# Substitutions in an antibody Fv against a TetR/AcrR family regulator

The Fv covered a mostly helical surface on the C-terminal domain of a TetR/AcrR family transcriptional regulator from Rhizobium leguminosarum, a hydrophobic patch bordered by charged residues. All structures and binding effects were computed, and none was measured.

Target: MDPLETLVHVAPILLSMLLGDKAISLNRAAAADESGELGATIAAAGRDSVFPLIEKMIGRGLETAALAAPPAGVAAEWFLSLLIGDLQIRRVNRTLPEPSDENIRARAAAAMSAFGKLCGA

Starting Fv: VH: QVQLQESGPGLVKPSETLSLTCTVSGGSGGFVLWSWIRQPPGKGLEWIGYIFLIGLSKYNPSLKSRVTISVDTAKNQFSLNLNSVTAADTAVYYCARSAVEDDDDSLSLIGFDVWGQGTPVTVSS VL: DIVMTQSPLSLPVTPGEPASMSCRSSQSLSDEGAPASLDWYLQKPGQSPQLLIYLASNRFSGVSDRFSGSGSGTNFTLKISRVEAEDVGVYYCMQSYQKPYTFGPGTKVDIK

A model of the two together, with the target as the first chain:
């Protein structure tokens, strides 16, 4: 499987989890925790666990396509920024209801498309 | 190699809570979804839900009001609680995982590639 | 919910001959240009299900090359090129395109 095609399948699952009620509740609790300990725990168990795999998919995918692109770590940060945008903040602030699976898939597809343009020509 | 084993009581009274545990052995890093799936006697399979990371879960809407899946990373376990059971909840309960597999040449999102042996649960007075 | 159907529900087979079964979904299981989110599982008598095919056509590691999956959109096929006695069991398709994930009712494969 092409690593970028795998990312097409992984991205909506990841976004759906990050925008779900429990993930948002954890982010609200972390923001209120002045010690920072909960935020560090969430980052270690979440982002730090998943980011290396996203970086690997993107790095291998960009190399296979021979695209002129930044280092894989930077490209992965670009992709996650496009995928997530401000949606978690809007969920935390209660200005966005939990998206449907259809909305999640549409957002992920748009992020993949925009990412391809950023890494092309 | 990852192995899964269900444990819990085989008999539960109506209106009580069914509680099951899945013990994970072997390596399990990366992008992994831990699922519960059930099979009523003589019938097909029904997905209950999955859990990701430190408790990010999604449930079948038909069960969402009664179900909780949780994780205990210290014990390498994840659990199913199903409240207010009826005879309709009688089934064999399976835990299963889905993951992105990293082969030298490819990364692939695999379906449910590892299953527990299943544990029968009967709901009866 | 996406409704999955399978045919035939019962499939008697003769060892050494080919076999084929179908799975259909109530809506498309793929977005533009992406593989369909469709898996095939075998549940042998008295055992847990085991993965055969993922994303419609990818054979899982260790699965015999006698098994092949194909299809797109709403119509999918699992083929066994030469049936063996160990292939007996119930074959389920499952969609993971949207939640809840749903299984078909199964095709029961038995030796004639």
């Amino acid at each position: 499987m092409d690593p970028l095609e795998t990312l097409v399948h992984v991205a909506p699952i990841l976004l759906s989890m990050l925008l779900g009620d429990k993930a948002i509740s954890l982010n609200r609790a972390a923001a209120a925790d002045e010690s920072g300990e909960l935020g560090a725990t969430i980052a270690a168990a979440g982002r730090d666990s998943v980011f290396p795999l996203i970086e690997k998919m993107i790095g291998r995918g960009l190399e296979t396509a021979a695209l002129a692109a930044p280092p894989a770590g930077v490209a992965a940060e670009w992709f996650l920024s496009l995928l997530i945008g401000d949606l978690q903040i809007r969920r935390v602030n209660r200005t966005l209801p939990e998206p449907s699976d259809e909305n999640i898939r549409a957002r992920a597809a748009a992020a993949m498309s925009a990412f391809g343009k950023l890494c092309g020509a | 190699q990852v192995q899964l084993q269900e444990s819990g009581p085989g008999l539960v009274k109506p209106s009580e809570t069914l509680s099951l545990t899945c013990t994970v052995s072997g390596g399990s890093g990366g992008f992994v979804l831990w699922s519960w799936i059930r099979q009523p006697p003589g019938k097909g399979l029904e997905w209950i839900g999955y859990i990701f990371l430190i408790g990010l879960s999604k449930y079948n809407p038909s069960l969402k009001s009664r179900v909780t899946i949780s994780v205990d990373t210290a014990k390498n376990q994840f659990s199913l609680n199903l409240n207010s059971v009826t005879a309709a909840d009688t089934a064999v309960y399976y835990c299963a995982r889905s993951a992105v597999e990293d082969d030298d040449d490819s990364l692939s999102l695999i379906g449910f590639d590892v299953w527990g042996q299943g544990t029968p649960v009967t709901v009866s007075s | 919910d996406i409704v999955m159907t399978q045919s035939p529900l019962s499939l008697p087979v003769t060892p050494g001959e080919p076999a084929s079964m179908s799975c259909r979904s109530s809506q498309s299981l793929s977005d533009e240009g992406a593989p369909a989110s469709l898996d095939w599982y075998l549940q042998k008598p008295g055992q847990s299900p085991q993965l055969l095919i993922y994303l419609a056509s990818n054979r899982f590691s260790g699965v015999s090359d006698r098994f092949s999956g194909s299809g797109s959109g709403t119509n999918f096929t699992l083929k066994i090129s030469r049936v063996e006695a160990e292939d007996v069991g119930v074959y389920y398709c499952m969609q993971s395109y949207q939640k809840p994930y749903t299984f078909g009712p199964g095709t029961k494969v038995d030796i004639k």

Numbering is sequential along each chain. Fv residues are labelled heavy or light, and unlabelled residues belong to the target. Each design was made from, and compared with, the best so far, termed the working design.

## Heavy L107I

Heavy Leu107, in CDR-H3, packed against Lys56 and Met57 and hydrogen-bonded to Thr6 through its backbone. The variant's predicted binding was stronger than that of the starting Fv, and it became the working design. Isoleucine kept these contacts, while light Lys99 added packing against Asp101. The contacts did not clearly explain the gain.

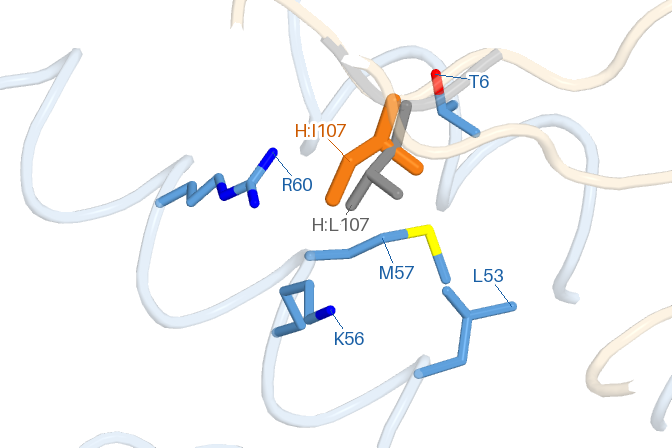
Heavy L107I with Thr6, Lys56 and Met57, with the old side chain gray, the new one orange and target residues blue. Only one of the repeated predictions is pictured each time, with dashes for its possible hydrogen bonds; only those that persist from model to model count as bonds in the text.

## Heavy F31M, Y50L, V100I and L109I

Heavy Phe31 contacted Val10, Ile13 and Leu53, heavy Tyr50 contacted Met17, heavy Val100 contacted Leu53, and heavy Leu109 contacted His9. Versus the working design, this variant was predicted to be by far the weaker binder. It could not be placed reliably on the target. Losing two aromatic rings may have mattered, but no substitution was isolated.

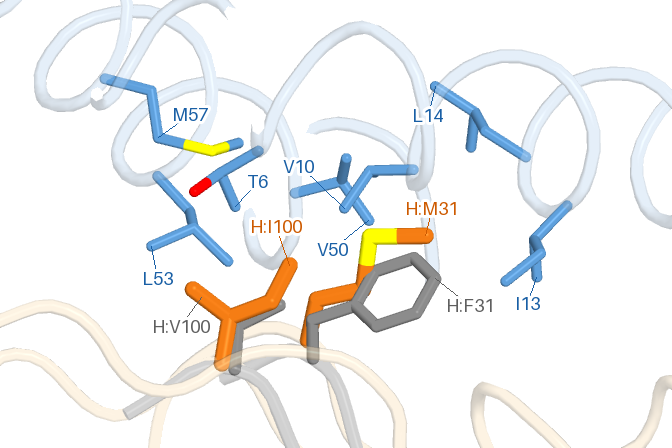
Heavy F31M and V100I with Val10, Ile13, Leu53 and Met57.

## Heavy F31I

Heavy Phe31, in CDR-H1, lay against Val10, Ile13 and Leu53. F31I alone was expected to weaken binding severely. No dependable complex emerged. Hydrophobicity was apparently insufficient here, perhaps because a shorter, branched side chain could not span the patch as the flat ring did.

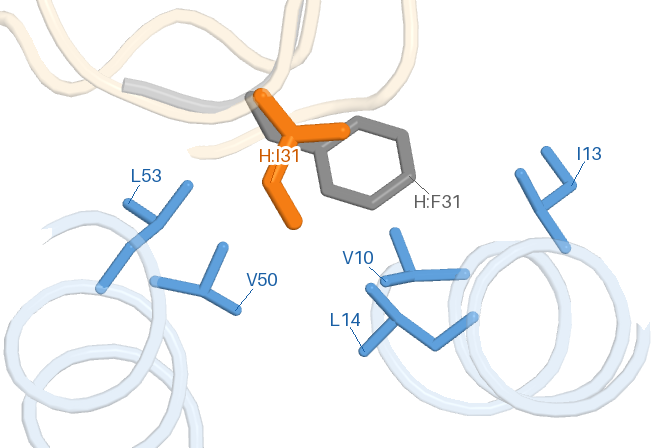
Heavy F31I with Val10, Ile13 and Leu53.

## Light Y97M

Light Tyr97, in CDR-L3, packed against Arg105 and hydrogen-bonded to it. The computed outcome was essentially no change, and tyrosine was retained. Methionine kept the packing without the hydrogen bond, suggesting that the bond contributed little.

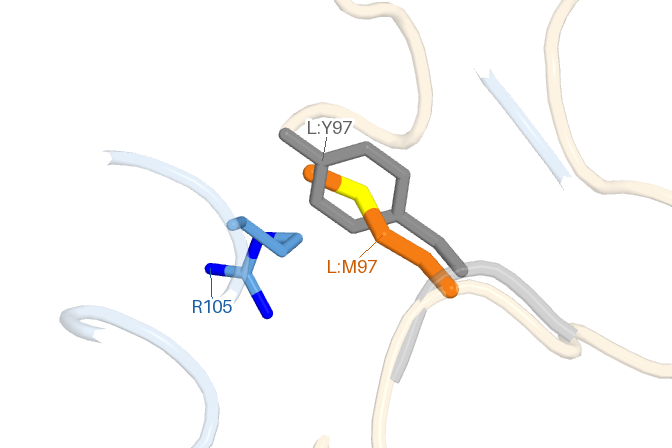
Light Y97M with Arg105.

## Heavy S108G

Heavy Ser108, in CDR-H3, only grazed Met1 and Thr6. Modelled binding of the variant was much weaker than that of the working design. Glycine brushed only Thr6, and heavy Phe31 exchanged Leu53 for Leu14. Heavy Lys58 lost its packing against Ser16, as did light Ala34 against Val8. These scattered changes suggested that serine supported a loop conformation that flexible glycine did not.

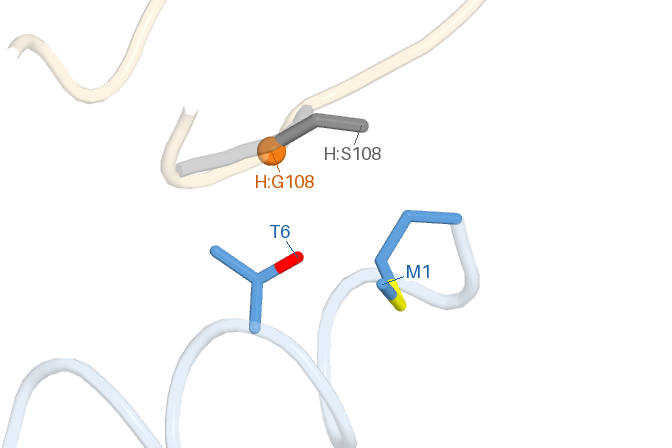
Heavy S108G with Met1 and Thr6.

## Heavy D102Y

Heavy Asp102, in CDR-H3, formed salt bridges with Lys56 and Arg60. Against the working design, the variant was predicted to be a far poorer binder. Its position on the target was uncertain. A bulky, neutral ring presumably could not replace a carboxylate paired with two positive charges.

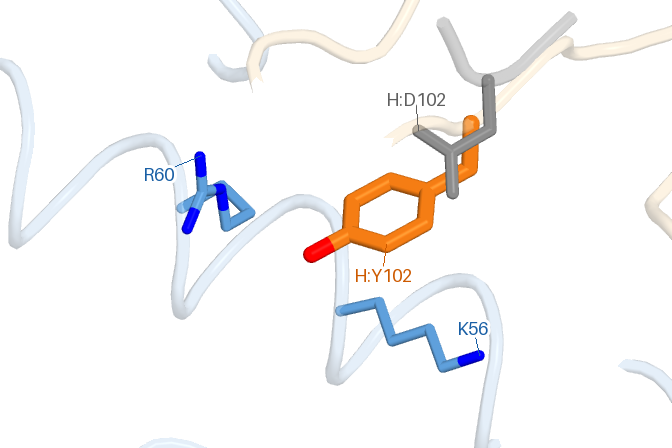
Heavy D102Y with Lys56 and Arg60.

## Heavy Y50P, L56V and L109M with light N58D

Heavy Tyr50 contacted Met17, heavy Leu56 contacted Met17, Lys22 and Ala23, and heavy Leu109 contacted His9. Light Asn58 lay at the edge of Met1. The combination was expected to impair binding greatly. No reliable binding mode was found. Proline may have distorted the base of CDR-H2, although any of the substitutions could have contributed.

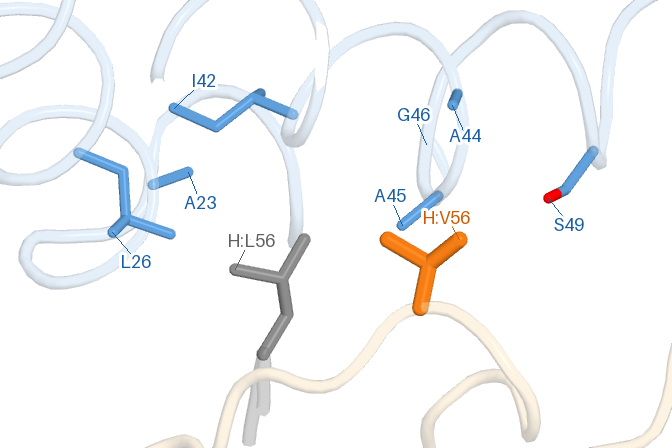
Heavy L56V, laid onto the earlier design's pose, with Ala23, Leu26, Ile42 and Ala45.

## Heavy L53I

Heavy Leu53, in CDR-H2, rested on Gly46 and Val50. The predicted outcome was a gain, and L53I was carried forward. Isoleucine kept both contacts, and neighbouring heavy Ile54 gained one with Gly46. Branching nearer the backbone may have seated the loop closer to the helix, where glycine left room.

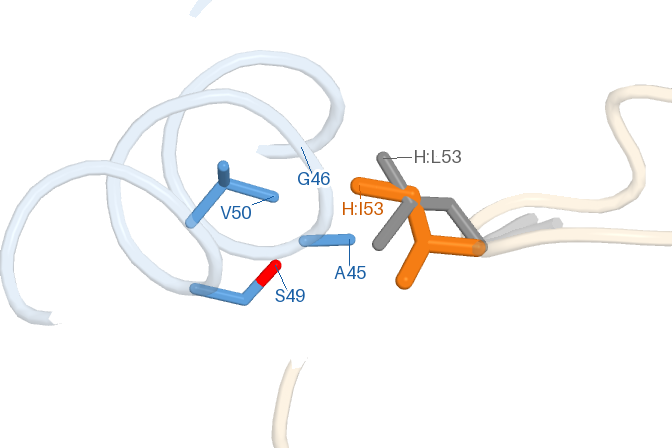
Heavy L53I with Gly46 and Val50.

## Heavy I54L

Heavy Ile54, in CDR-H2, now contacted Ala45 and Gly46. The variant's computed binding exceeded that of the working design, which it replaced. Leucine contacted Ile42 and Ala45, so its more distal branch may have reached the hydrophobic surface better. Elsewhere, heavy Ile107 gained packing against Lys56 and Arg60 but left Pro3, and light Gln98 left Asp101.

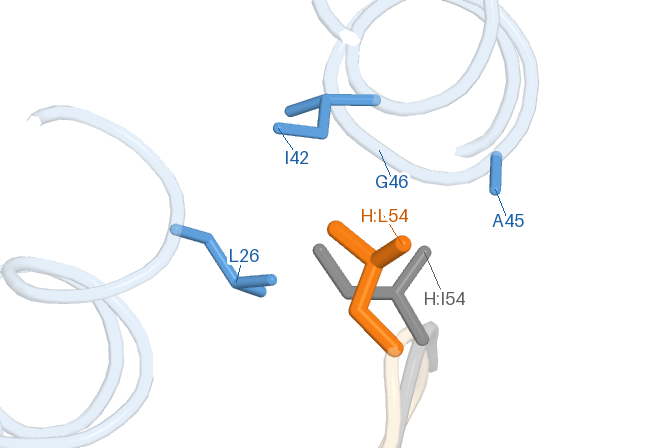
Heavy I54L with Ile42, Ala45 and Gly46.

## Heavy S106D with light D31Y, S37N and K99R

Heavy Ser106 packed against Met1, light Asp31 formed a salt bridge with Arg105, and light Ser37 hydrogen-bonded to His9. Light Lys99 hydrogen-bonded to Ser16 and held Asp101 by a salt bridge, a backbone hydrogen bond and packing. The variant was predicted to bind about as well as the working design and was not adopted.

Heavy Asp106 hydrogen-bonded to the Met1 backbone, and light Tyr31 packed against Val8, His9 and Arg105. Light Asn37 only skimmed His9, while light Arg99 kept just the Ser16 bond and the salt bridge. Gains and losses may have cancelled.

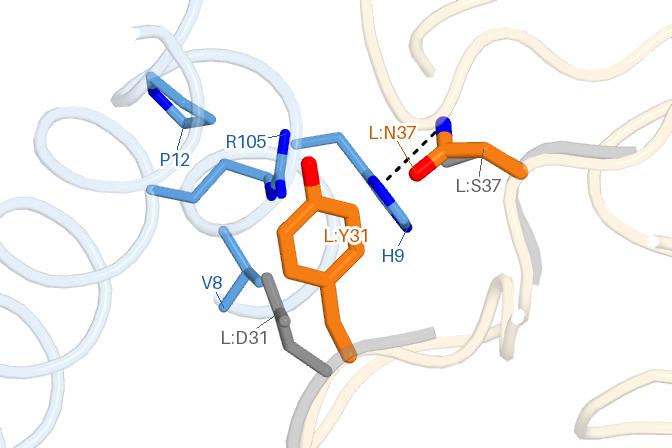
Light D31Y and S37N with Val8, His9 and Arg105.

## Heavy Y50K, S57T and L109I with light Y97R

Heavy Tyr50 packed against Met17, which heavy Ser57 grazed. Heavy Leu109 contacted His9, and light Tyr97 packed against and hydrogen-bonded to Arg105. These substitutions were expected to weaken binding sharply. The complex could not be modelled with confidence. Positive charges beside nonpolar Met17 and cationic Arg105 were plausible, but unseparated, causes.

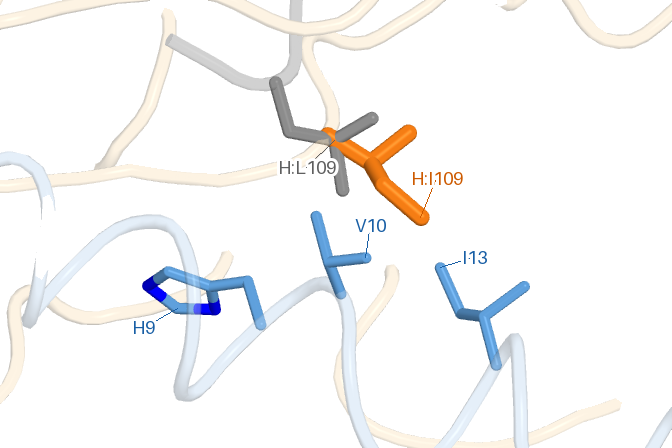
Heavy L109I, laid onto the earlier design's pose, with His9, Val10 and Ile13.

## Heavy I107T

Heavy Ile107 packed against Lys56, Met57 and Arg60, with a backbone hydrogen bond to Thr6. The computed outcome was a loss, and isoleucine stayed. Threonine kept the Thr6 bond, added hydrogen bonds to Arg60 and the Met1 backbone, and packed against Pro3, Thr6 and Met57. The new bonds apparently did not offset the lost packing along Lys56 and Arg60.

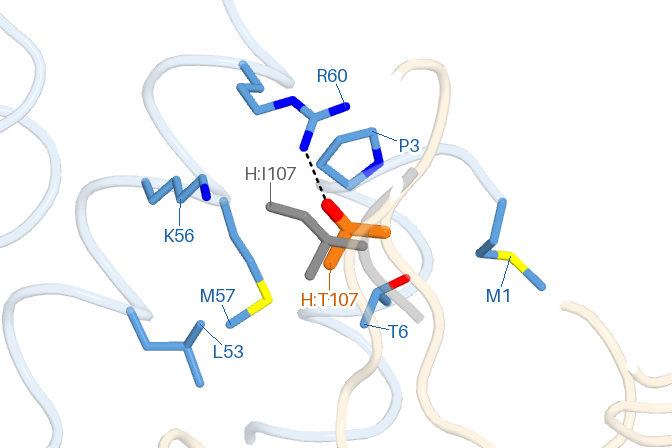
Heavy I107T with Met1, Thr6, Lys56, Met57 and Arg60.

## Heavy F31Y

Heavy Phe31 still contacted Val10, Ile13 and Leu53. Predicted binding of the variant fell far below that of the working design. No trustworthy pose was obtained. The added hydroxyl may have crowded this nonpolar site or lacked a partner, which, together with F31I, suggested a close fit for phenylalanine.

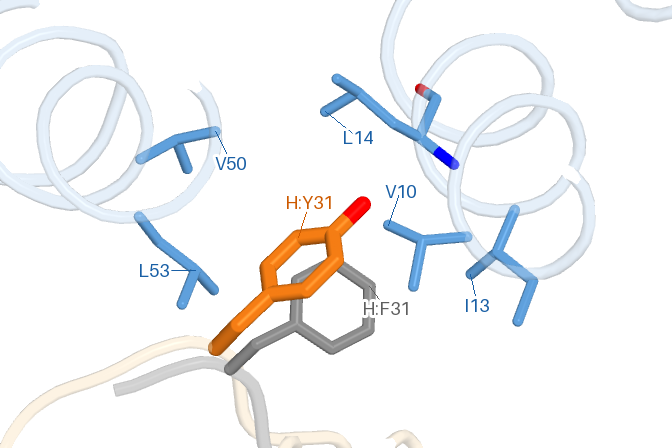
Heavy F31Y with Val10, Ile13 and Leu53.

## Light D31Y, A36P, N58Y and S96W

Light Asp31 paired with Arg105, and light Asn58 grazed Met1. Light Ala36 and light Ser96 made no persistent target contact. The variant was predicted to be the stronger binder and became the working design.

Light Tyr31 packed against Val8 and His9, light Trp96 against His9, and light Tyr58 against Met1, while light Pro36 made no steady contact. Light Ala34 gained Glu5. The added aromatic packing probably outweighed losing the salt bridge and the hydrogen bond from light Ser37 to His9, although no single substitution could be credited.

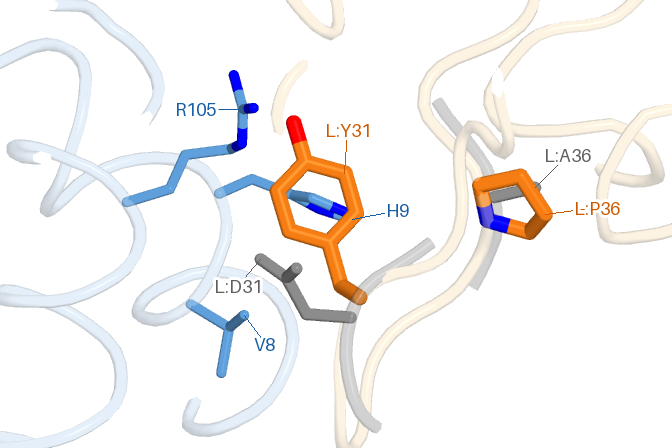
Light D31Y and A36P with Val8, His9 and Arg105.

## Heavy G55R and D102N with light Y31M and Y58L

Heavy Gly55 lightly touched Lys22, and heavy Asp102 bridged Lys56 and Arg60. Light Tyr31 contacted Val8 and His9, and light Tyr58 contacted Met1. The combination was expected to reduce binding drastically. Its pose remained unresolved. Neutralizing the carboxylate, placing arginine near Lys22 or removing two rings could each have contributed.

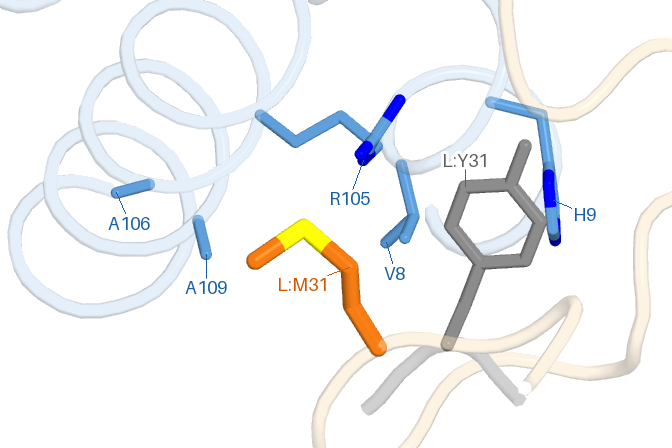
Light Y31M with Val8, His9 and Arg105.

## Final design and target preferences

The best design carried heavy L53I, I54L and L107I with light D31Y, A36P, N58Y and S96W. Its interface was modelled confidently, and its predicted binding far exceeded that of the starting Fv.

Final Fv: VH: QVQLQESGPGLVKPSETLSLTCTVSGGSGGFVLWSWIRQPPGKGLEWIGYIFILGLSKYNPSLKSRVTISVDTAKNQFSLNLNSVTAADTAVYYCARSAVEDDDDSISLIGFDVWGQGTPVTVSS VL: DIVMTQSPLSLPVTPGEPASMSCRSSQSLSYEGAPPSLDWYLQKPGQSPQLLIYLASYRFSGVSDRFSGSGSGTNFTLKISRVEAEDVGVYYCMQWYQKPYTFGPGTKVDIK

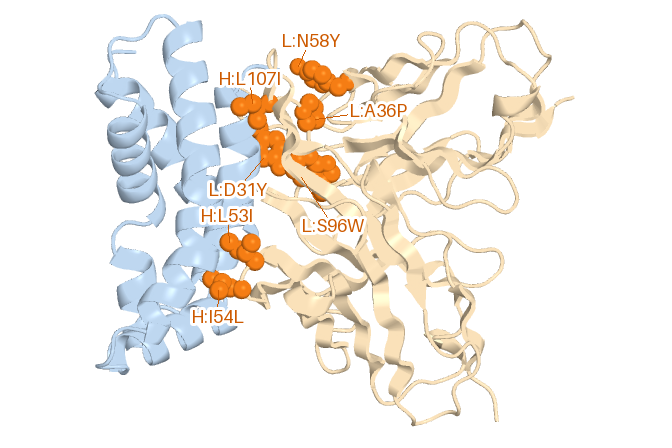
The final complex, with the target pale blue, the Fv pale orange and side chains differing from the start as orange spheres.

The predictions favored closely fitted nonpolar side chains: heavy Phe31 on Val10, Ile13 and Leu53, heavy Ile53 and Leu54 along the helix from Ile42 to Gly46, and heavy Ile107 across Lys56, Met57 and Arg60. Aromatic residues at light 31, 58 and 96 were favored as a group around Met1, Val8 and His9. Heavy Tyr50, Phe52 and Leu56 covered Met17, though none was tested alone. At the rim, the models retained opposite charges, with heavy Asp102 against Lys56 and Arg60, heavy Lys58 against Glu98, and light Lys99 against Asp101. Light 97 tolerated methionine.

The predictions disfavored isoleucine or tyrosine at heavy 31, tyrosine in place of the acid at heavy 102, the smaller, polar threonine at heavy 107, and glycine at heavy 108, even though serine there had made little direct contact.